Student: The target is the RmlD-like substrate binding domain-containing protein, an archaeal protein, and the binder is a nanobody. Residues are numbered sequentially along each chain.
Target sequence: MEPLLQIEKIDVYSPNGNGPINYWVQEIIEGRMPELDKEIHYWVHVRDVERAVETLQTNNIAGVFSLSGRRAWNQQMVLDEITRLWLRFQNAVHGTHTAESLSDIPSPAAFQVEEEHIRPNLAPLHEALVNCGTDGWRPLIAMRVGLMECIAAELENTSK
Starting nanobody: EVQLLESGGGLVQPGGSLRLSCAASGRGFGFAAMAWFRQAPGKERELVSEITFRGNIKYADSVKGRFTISRDNSKNTLYLQMNSLKPEDTAVYYCNARRLVSLRFEDYWGQGTLVTVSS

A model of the two together, with the target as the first chain:
């Protein structure tokens, strides 16, 4: 009898997806600021999700798990990072650099979300992944990296 | 500083044509969304047409099929070809550029060029 694995995937984003992050990137590239919302998300890159699911499947893990990112994000934190990355891209194309464009400004992940929110319970996923011989649930793709990929994907779609 | 200078307005008979130009100076213009707005006497300024960095174009319903927006990034110039002009098109036409500056979008406006459509 094969084990039953059920995973609730929460707040997954992909460079080529059609989710909220992809729309926000589209709006900023087009010169618009997206409509504000008050939602809190635990964004996680699709490749981190795929890696974790593959590990659980390969090890025949059974059970019900929630899977999300580990850190809370509000919309403004994400929009600020998209905007910063887009501005840096523009400056690089023109060969212009400022102290601000070259600074070591911390990523939005260094800031805490102050709003009340419900954190997904990731302990079962972490323990299952440790039992598979890994370091547990550790998303490897930083938001800044994932957002750069979303911007690049959007720019490639312009020629279509 | 970005500066926008419109030209090409004038007096024309109904059914005639005009071509508006907007010369842009300053840095960072290639990524700006650019637009034409117009304001008739006693009315609010309204969008006529917009062209984004990626070349996506939008027209007000009242001008679709008659007006054509374009941009020439090598000359930093925005154009509006206006055909089949009607008295209702009489307005001051403004060039607009929306550029990302210091993590927010800022709008830049020209001084306007008058288009009068009259017999």
């Amino acid at each position: 009898m094969e084990p039953l694995l059920q995973i609730e995937k929460i707040d997954v984003y992909s460079p080529n997806g059609n989710g909220p992050i992809n729309y926000w990137v589209q709006e900023i590239i087009e010169g618009r600021m997206p409509e504000l919302d008050k939602e809190i998300h635990y964004w996680v890159h699709v490749r981190d999700v795929e890696r974790a699911v593959e590990t659980l499947q390969t090890n025949n893990i059974a059970g019900v798990f929630s899977l999300s990112g580990r850190r809370a994000w509000n919309q403004q934190m994400v929009l600020d990072e998209i905007t910063r990355l887009w501005l840096r891209f523009q400056n690089a194309v023109h060969g212009t650099h400022t102290a601000e464009s070259l600074s070591d400004i911390p990523s939005p992940a260094a800031f805490q979300v102050e709003e009340e929110h419900i954190r997904p319970n990731l302990a079962p996923l972490h323990e299952a992944l440790v039992n598979c011989g890994t370091d547990g649930w550790r998303p490897l793709i930083a938001m800044r990296v994932g957002l750069m990929e979303c911007i690049a994907a959007e720019l490639e779609n312009t020629s279509k | 500083e970005v500066q926008l200078l419109e030209s090409g307005g004038g007096l024309v008979q109904p059914g005639g044509s005009l071509r508006l130009s907007c010369a842009a100076s300053g840095r960072g213009f290639g990524f700006a969304a650019m637009a034409w707005f117009r304001q008739a006497p006693g009315k609010e300024r309204e969008l006529v047409s917009e062209i984004t960095f990626r070349g996506n174009i939008k027209y007000a319903d009242s001008v679709k099929g008659r007006f054509t927006i374009s941009r020439d990034n090598s000359k930093n110039t925005l154009y509006l070809q206006m055909n089949s002009l009607k008295p209702e098109d009489t307005a001051v036409y403004y060039c607009n550029a929306r550029r990302l500056v210091s993590l927010r979008f800022e709008d830049y406006w020209g001084q306007g060029t008058l288009v009068t459509v009259s017999s």
Structures and outcomes here all come from a structure prediction model; none was measured in an assay. Take the binder's F53, in CDR2. What does the edit F53Y do?

Tutor: Predicted binding is unchanged, so the starting design remains the incumbent. F53 lies against the target's I29, W86 and L155. Y53 keeps I29 and W86 but loses L155. Tyrosine preserves the aromatic ring and adds a polar hydroxyl, which probably explains why the swap is tolerated without being an advance.

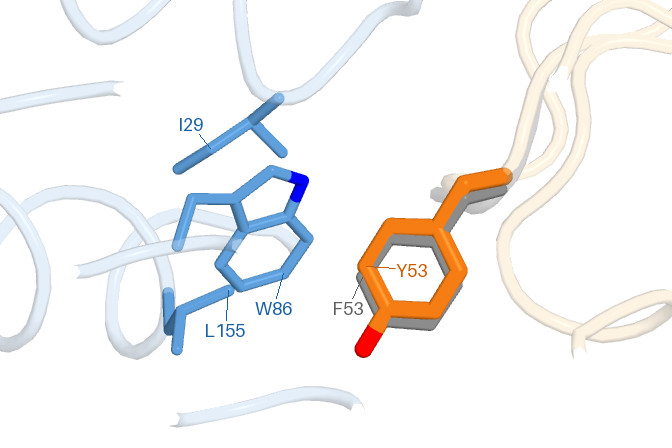
Close-up of F53Y, with the old side chain in gray, the new one in orange and the target's I29, W86 and L155 in blue. Dashes in these pictures mark polar contacts in a single prediction; the text counts only contacts that most of the models share.

Student: The next variant pairs G28A in CDR1 with L103P in CDR3. How does it compare with the incumbent?

Tutor: Predicted binding is reduced, and neither edit is kept. In the incumbent, L103 rests on the target's T83 and R84, while G28 makes only slight contact with H94. P103 retains just a light touch on T83, and A28 has no lasting contact. The binder's R54 also loses its packing against the target's E154. The smaller hydrophobic surface at 103 may contribute, but the pair was tried together, so the blame can't be assigned.

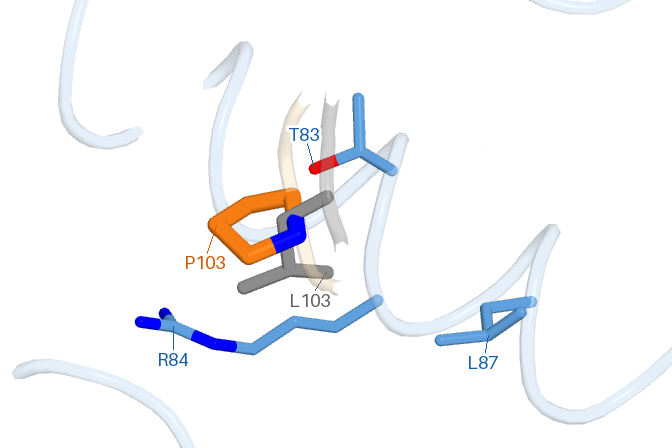
Close-up of L103P, with the target's T83, R84 and L87.

Student: F105 is in CDR3, beside the target's I28, G31, R32 and M33. What if it becomes leucine, F105L?

Tutor: This edit is predicted to be highly deleterious, and F105 stays. The phenylalanine covers all four of those target residues. For L105 the model gives no reliable placement, so there are no new contacts to compare. Leucine is still hydrophobic, so the loss of the aromatic ring is the likelier problem.

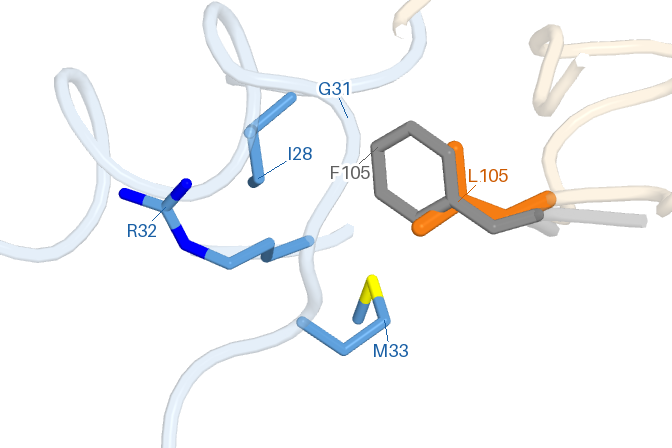
Close-up of F105L, with the target's I28, G31, R32 and M33.

Student: Now S102G, also in CDR3. The serine only grazes the target's L87. Does removing its side chain matter?

Tutor: The modelled interface improves, and S102G is carried forward into a new incumbent. G102 lies lightly near the target's T83, L87 and E100, so its contacts are slightly broader but still weak. They don't really explain the gain. What can be said is that the serine's hydroxyl appears dispensable here.

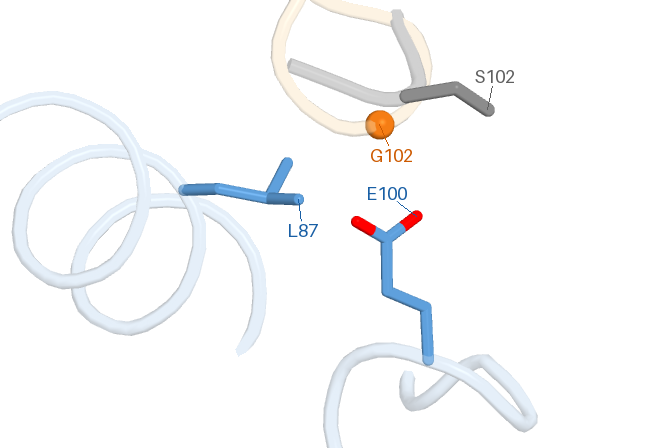
Close-up of S102G, with the target's L87 and E100.

Student: With G102 in place, what about T52V in CDR2 together with F105D in CDR3?

Tutor: Predicted binding is far weaker, so both edits are dropped. T52 hydrogen-bonds to the target's E30 and packs against it; valine has no hydroxyl with which to repeat that bond. F105 again covers I28, G31, R32 and M33, and aspartate would put a charge where an aromatic ring had been. The model doesn't settle on a dependable position for either new residue, and the two effects can't be separated.

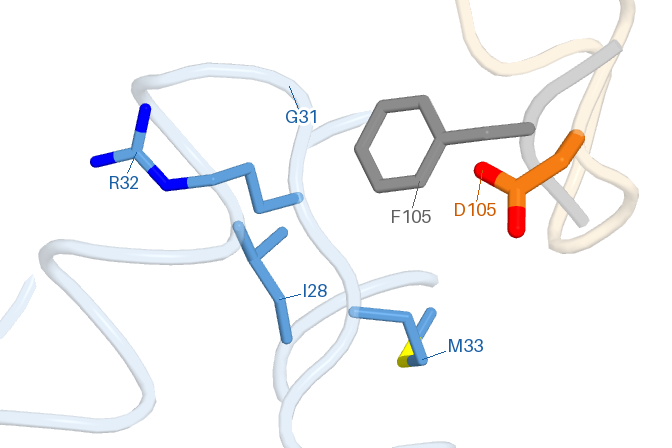
Close-up of F105D, the variant laid onto the earlier design's pose, with the target's I28, G31, R32 and M33.

Student: F31 in CDR1 touches the target's W86, F89, Q90, V93 and H94. How does F31L fare?

Tutor: It is predicted to be severely damaging, and the incumbent stands. L31 still meets F89, Q90, V93 and H94, but contact with W86 is gone. Most of the neighbours remain, so a count of them would mislead. The likely loss is the aromatic ring, which leucine can't replace.

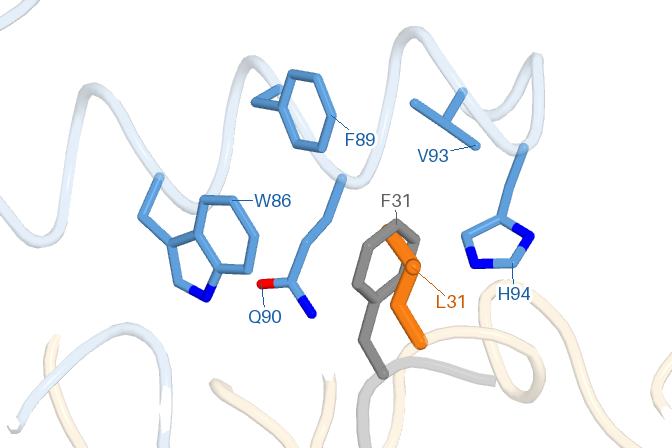
Close-up of F31L, with the target's W86, F89, Q90, V93 and H94.

Student: Nearby in CDR1, F29 has no lasting contact with the target. Does F29I change anything?

Tutor: Yes, it is predicted to be beneficial, and F29I joins S102G in the new incumbent. Yet I29 has no lasting target contact either, so the interface contacts don't explain the improvement. An indirect effect within the nanobody is possible, but the contacts can't confirm one.

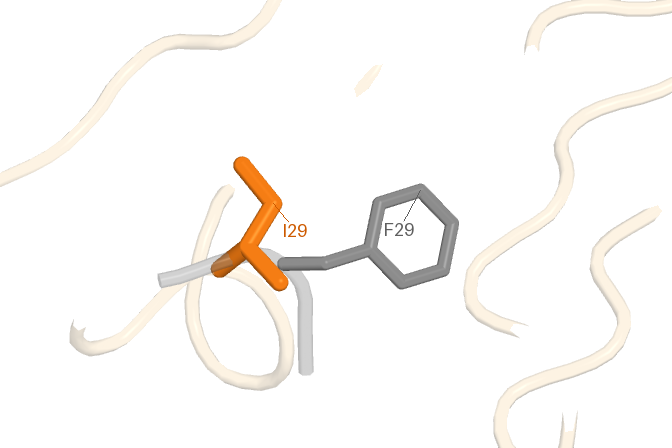
Close-up of F29I, with no target residue close enough to be drawn.

Student: Back to F31, this time cut down to alanine: F31A?

Tutor: Predicted binding drops sharply, and F31 is retained. A31 keeps packing only with the target's H94, although its backbone gains a hydrogen bond to Q90. The binder's F53 also loses contact with the target's I29. Alanine is small and lacks a ring, so it probably leaves much of the hydrophobic surface uncovered, and the new hydrogen bond doesn't make up for that.

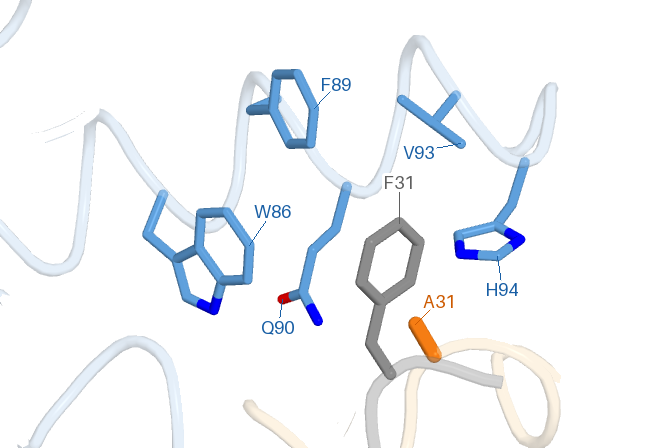
Close-up of F31A, with the target's W86, F89, Q90, V93 and H94.

Student: R98 in CDR3 uses its side chain to hydrogen-bond to the backbone of the target's G31. Could asparagine do the job, as R98N?

Tutor: The modelled interface deteriorates badly, so the arginine stays. N98 is not placed with any certainty, which leaves no replacement bond to point to. Asparagine is polar but shorter and uncharged, and probably can't stand in for arginine here.

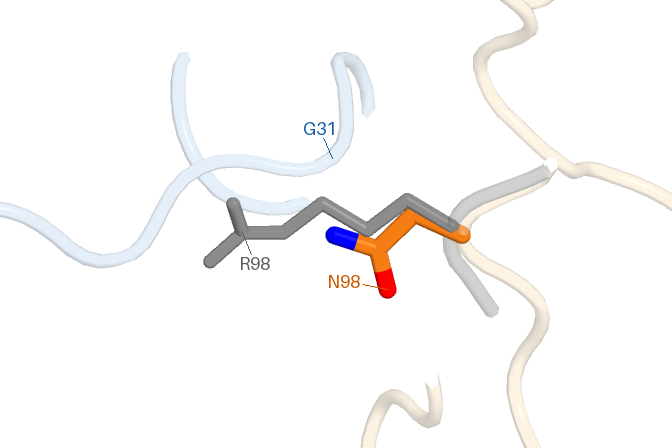
Close-up of R98N, the variant laid onto the earlier design's pose, with the target's G31.

Student: Next is a double edit, G30M in CDR1 and R99M in CDR3. Neither original residue has a lasting target contact. What happens?

Tutor: Predicted binding is stronger, and both edits are carried forward alongside S102G and F29I. M30 now brushes the target's V93 and H94, while M99 still has no steady contact. The added hydrophobic side chain at 30 may help, but the edits arrived together, so neither can be credited alone.

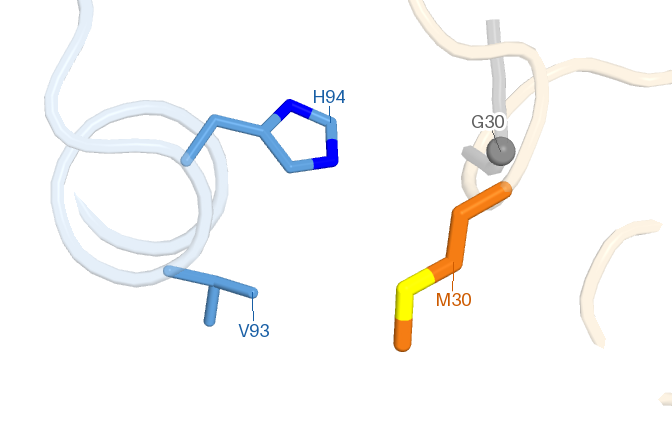
Close-up of G30M, with the target's V93 and H94.

Student: In this incumbent, R98 only lightly contacts the target's G31. What about R98Y combined with F105I?

Tutor: The combination is predicted to be strongly deleterious, and the incumbent is unchanged. F105 had been covering the target's I28, G31, R32 and M33; neither I105 nor Y98 receives a trustworthy position. Isoleucine is hydrophobic but has no ring, which may matter at 105, though the variant can't separate that from the loss of R98's charge.

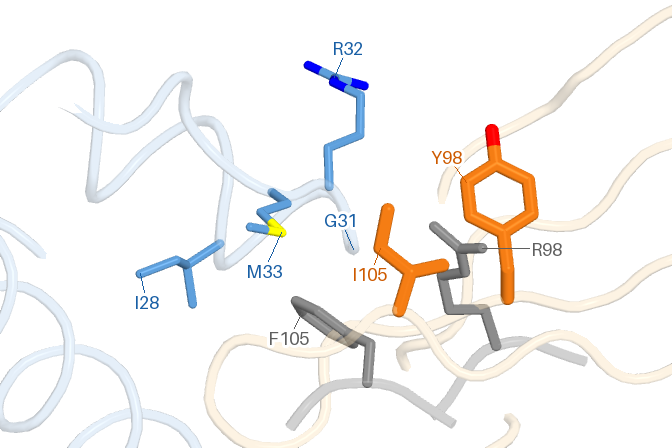
Close-up of R98Y and F105I, with the target's I28, G31, R32 and M33.

Student: L100 in CDR3 sits against the target's T83, W86 and L87. Is proline acceptable there, as L100P?

Tutor: No, predicted binding is greatly reduced, and L100 remains. The model can't place P100 with any assurance, so the three leucine contacts have no visible substitute. Proline is more rigid and offers a different hydrophobic shape, which may be why it fails to replace leucine.

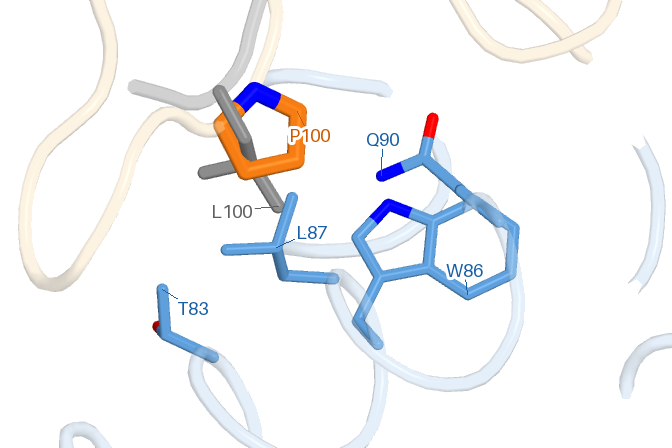
Close-up of L100P, with the target's T83, W86, L87 and Q90.

Student: Then would a larger hydrophobic residue serve, with L100F?

Tutor: This one is also predicted to be very damaging, and it is not kept. F100 reaches the target's I28 and M33 and keeps T83 and L87, but loses W86. Meanwhile the binder's F105 loses its contact with I28. The bulkier ring probably disturbs an arrangement that suits leucine.

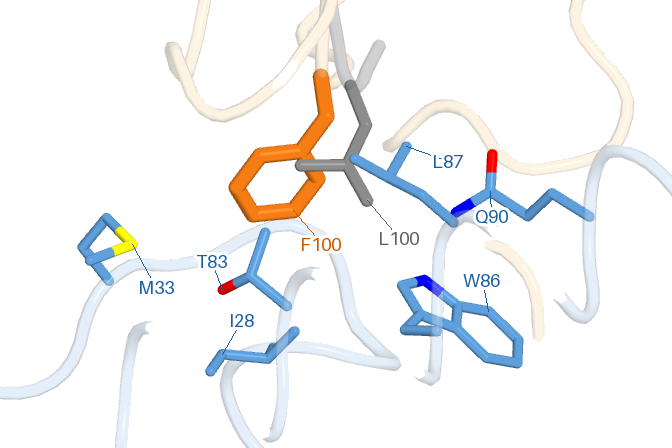
Close-up of L100F, with the target's I28, M33, T83, W86, L87 and Q90.

Student: Consider L100Y with G28D in CDR1. The tyrosine brings a hydroxyl, and the aspartate a negative charge near the target's H94.

Tutor: Predicted binding is much weaker, so neither edit advances. D28 does pack against H94, but Y100 contacts only I28 and T83, giving up W86 and L87. The binder's F105 again loses I28. R54 gains a salt bridge with the target's E30 while losing its backbone hydrogen bond to that residue. Tyrosine's size may be a poor match at 100, though G28D could share the blame.

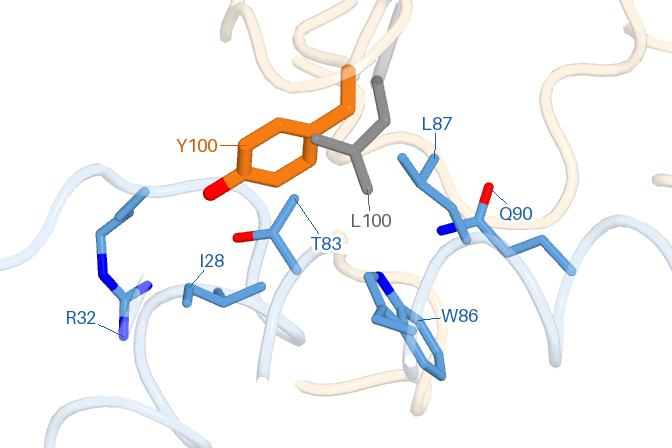
Close-up of L100Y, with the target's I28, R32, T83, W86, L87 and Q90.

Student: And the largest aromatic side chain, L100W, on its own?

Tutor: The modelled interface is far worse, and the leucine is kept. W100 packs against the target's I28, M33 and T83 and hydrogen-bonds to the backbone of R32, but abandons W86 and L87. Elsewhere, the binder's F31 loses F89, and R54 loses both its packing on I29 and its backbone hydrogen bond to E30, despite gaining a salt bridge with E30. Tryptophan's bulk probably costs more than its new contacts return.

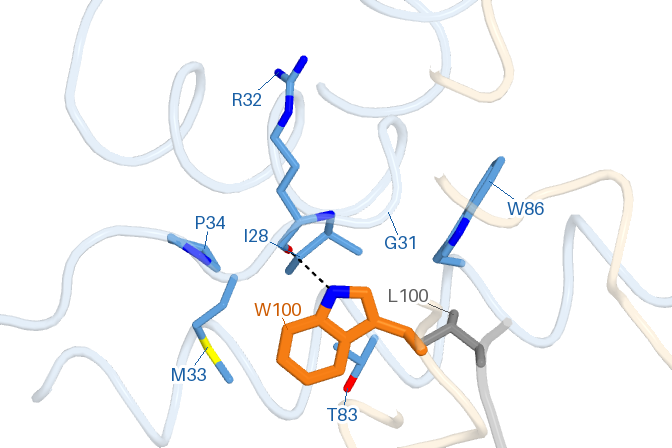
Close-up of L100W, with the target's I28, G31, R32, M33, P34, T83 and W86.

Student: R27 in CDR1 has a slight contact with the target's Q90. Does R27K alter the prediction?

Tutor: It is predicted to be neutral, so the incumbent keeps R27. K27 packs against the target's T96 instead. The backbone of G28 gains a hydrogen bond to H94, and M30 packs more fully on H94, but the binder's K58 comes near the target's R32, placing like charges together. Keeping a positive charge at 27 may explain the tolerance.

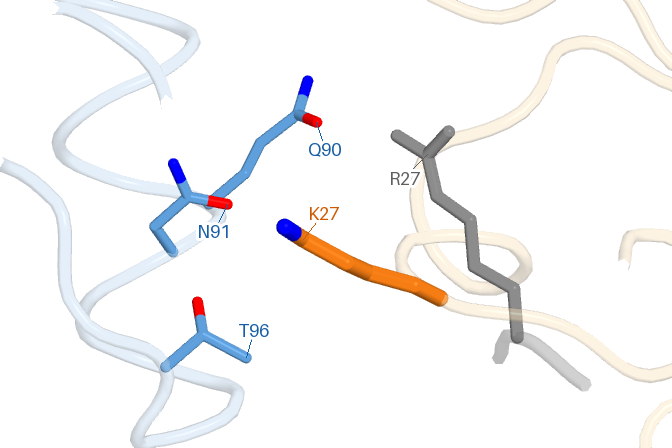
Close-up of R27K, with the target's Q90, N91 and T96.

Student: What if two CDR3 positions both become glutamine, R98Q and F105Q?

Tutor: Predicted binding falls steeply, and both original residues stay. The incumbent's R98 lightly touches the target's G31, and F105 covers I28, G31, R32 and M33. Neither glutamine is positioned reliably. Replacing an aromatic ring with a polar, uncharged side chain is a plausible cause, but the loss of arginine is tested at the same time.

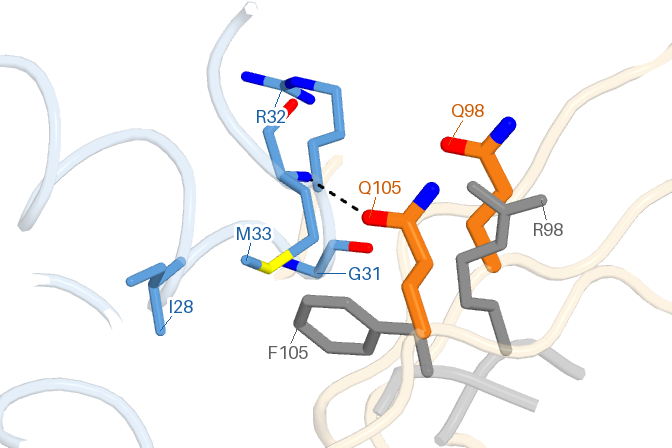
Close-up of R98Q and F105Q, with the target's I28, G31, R32 and M33.

Student: F31M keeps a long hydrophobic side chain in CDR1. Paired with A33R, does it work?

Tutor: The pair is predicted to be severely deleterious, and the incumbent holds. M31 still packs on the target's W86, F89, Q90 and V93, losing only H94, and M30 gains packing on V93. R33, like A33, makes only slight contact with E30. The missing ring at 31 is again a reasonable suspect, but A33R may contribute.

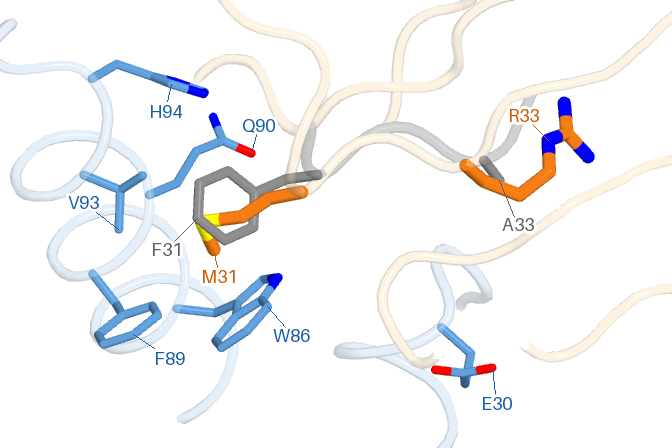
Close-up of F31M and A33R, with the target's E30, W86, F89, Q90, V93 and H94.

Student: Which design is the overall best, then?

Tutor: It is the incumbent carrying F29I, G30M, R99M and S102G, with predicted binding far stronger than the start.
Final nanobody: EVQLLESGGGLVQPGGSLRLSCAASGRGIMFAAMAWFRQAPGKERELVSEITFRGNIKYADSVKGRFTISRDNSKNTLYLQMNSLKPEDTAVYYCNARMLVGLRFEDYWGQGTLVTVSS

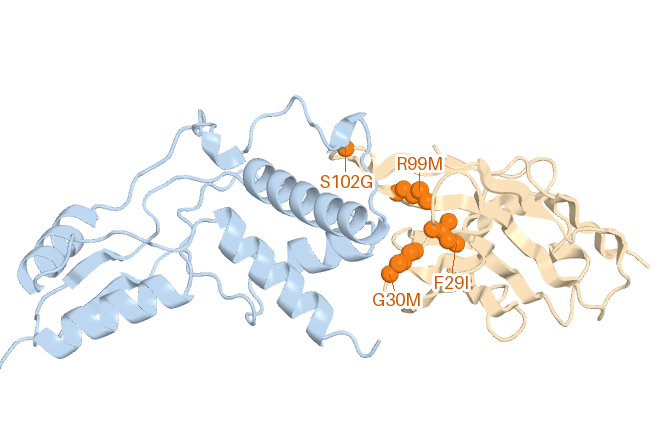
The whole final complex, with the target in pale blue, the binder in pale orange and the side chains that differ from the start as orange spheres.

Student: What does this target want from a binder?

Tutor: The predictions favor aromatic side chains at the hydrophobic patches. F31 covers the target's W86, F89, Q90, V93 and H94, and every replacement tried there does badly, though methionine came with A33R. F105 covers I28, G31, R32 and M33; leucine alone fails, and isoleucine, aspartate and glutamine fail in combinations. At 53, phenylalanine or tyrosine is tolerated.

Position 100 favors leucine, against T83, W86 and L87. Proline, phenylalanine and tryptophan each fail alone, and tyrosine fails alongside G28D, so extra size or extra contacts are no guarantee. L103 adds hydrophobic cover near T83 and R84; proline there is doubtful, having been tested only with G28A.

Around the target's acidic E30 and E154, the model uses polar T52 and N56 and positively charged R54, though R54 and N56 were never varied. R98 is best left as arginine: asparagine alone is damaging, even though arginine's contact in the final design is slight. Finally, quiet positions deserve attention. F29I and S102G improve the prediction without a clear contact-based reason, and G30M with R99M helps as a pair. What to avoid is trading away the rings at 31 and 105, or the leucine at 100, for new contacts elsewhere.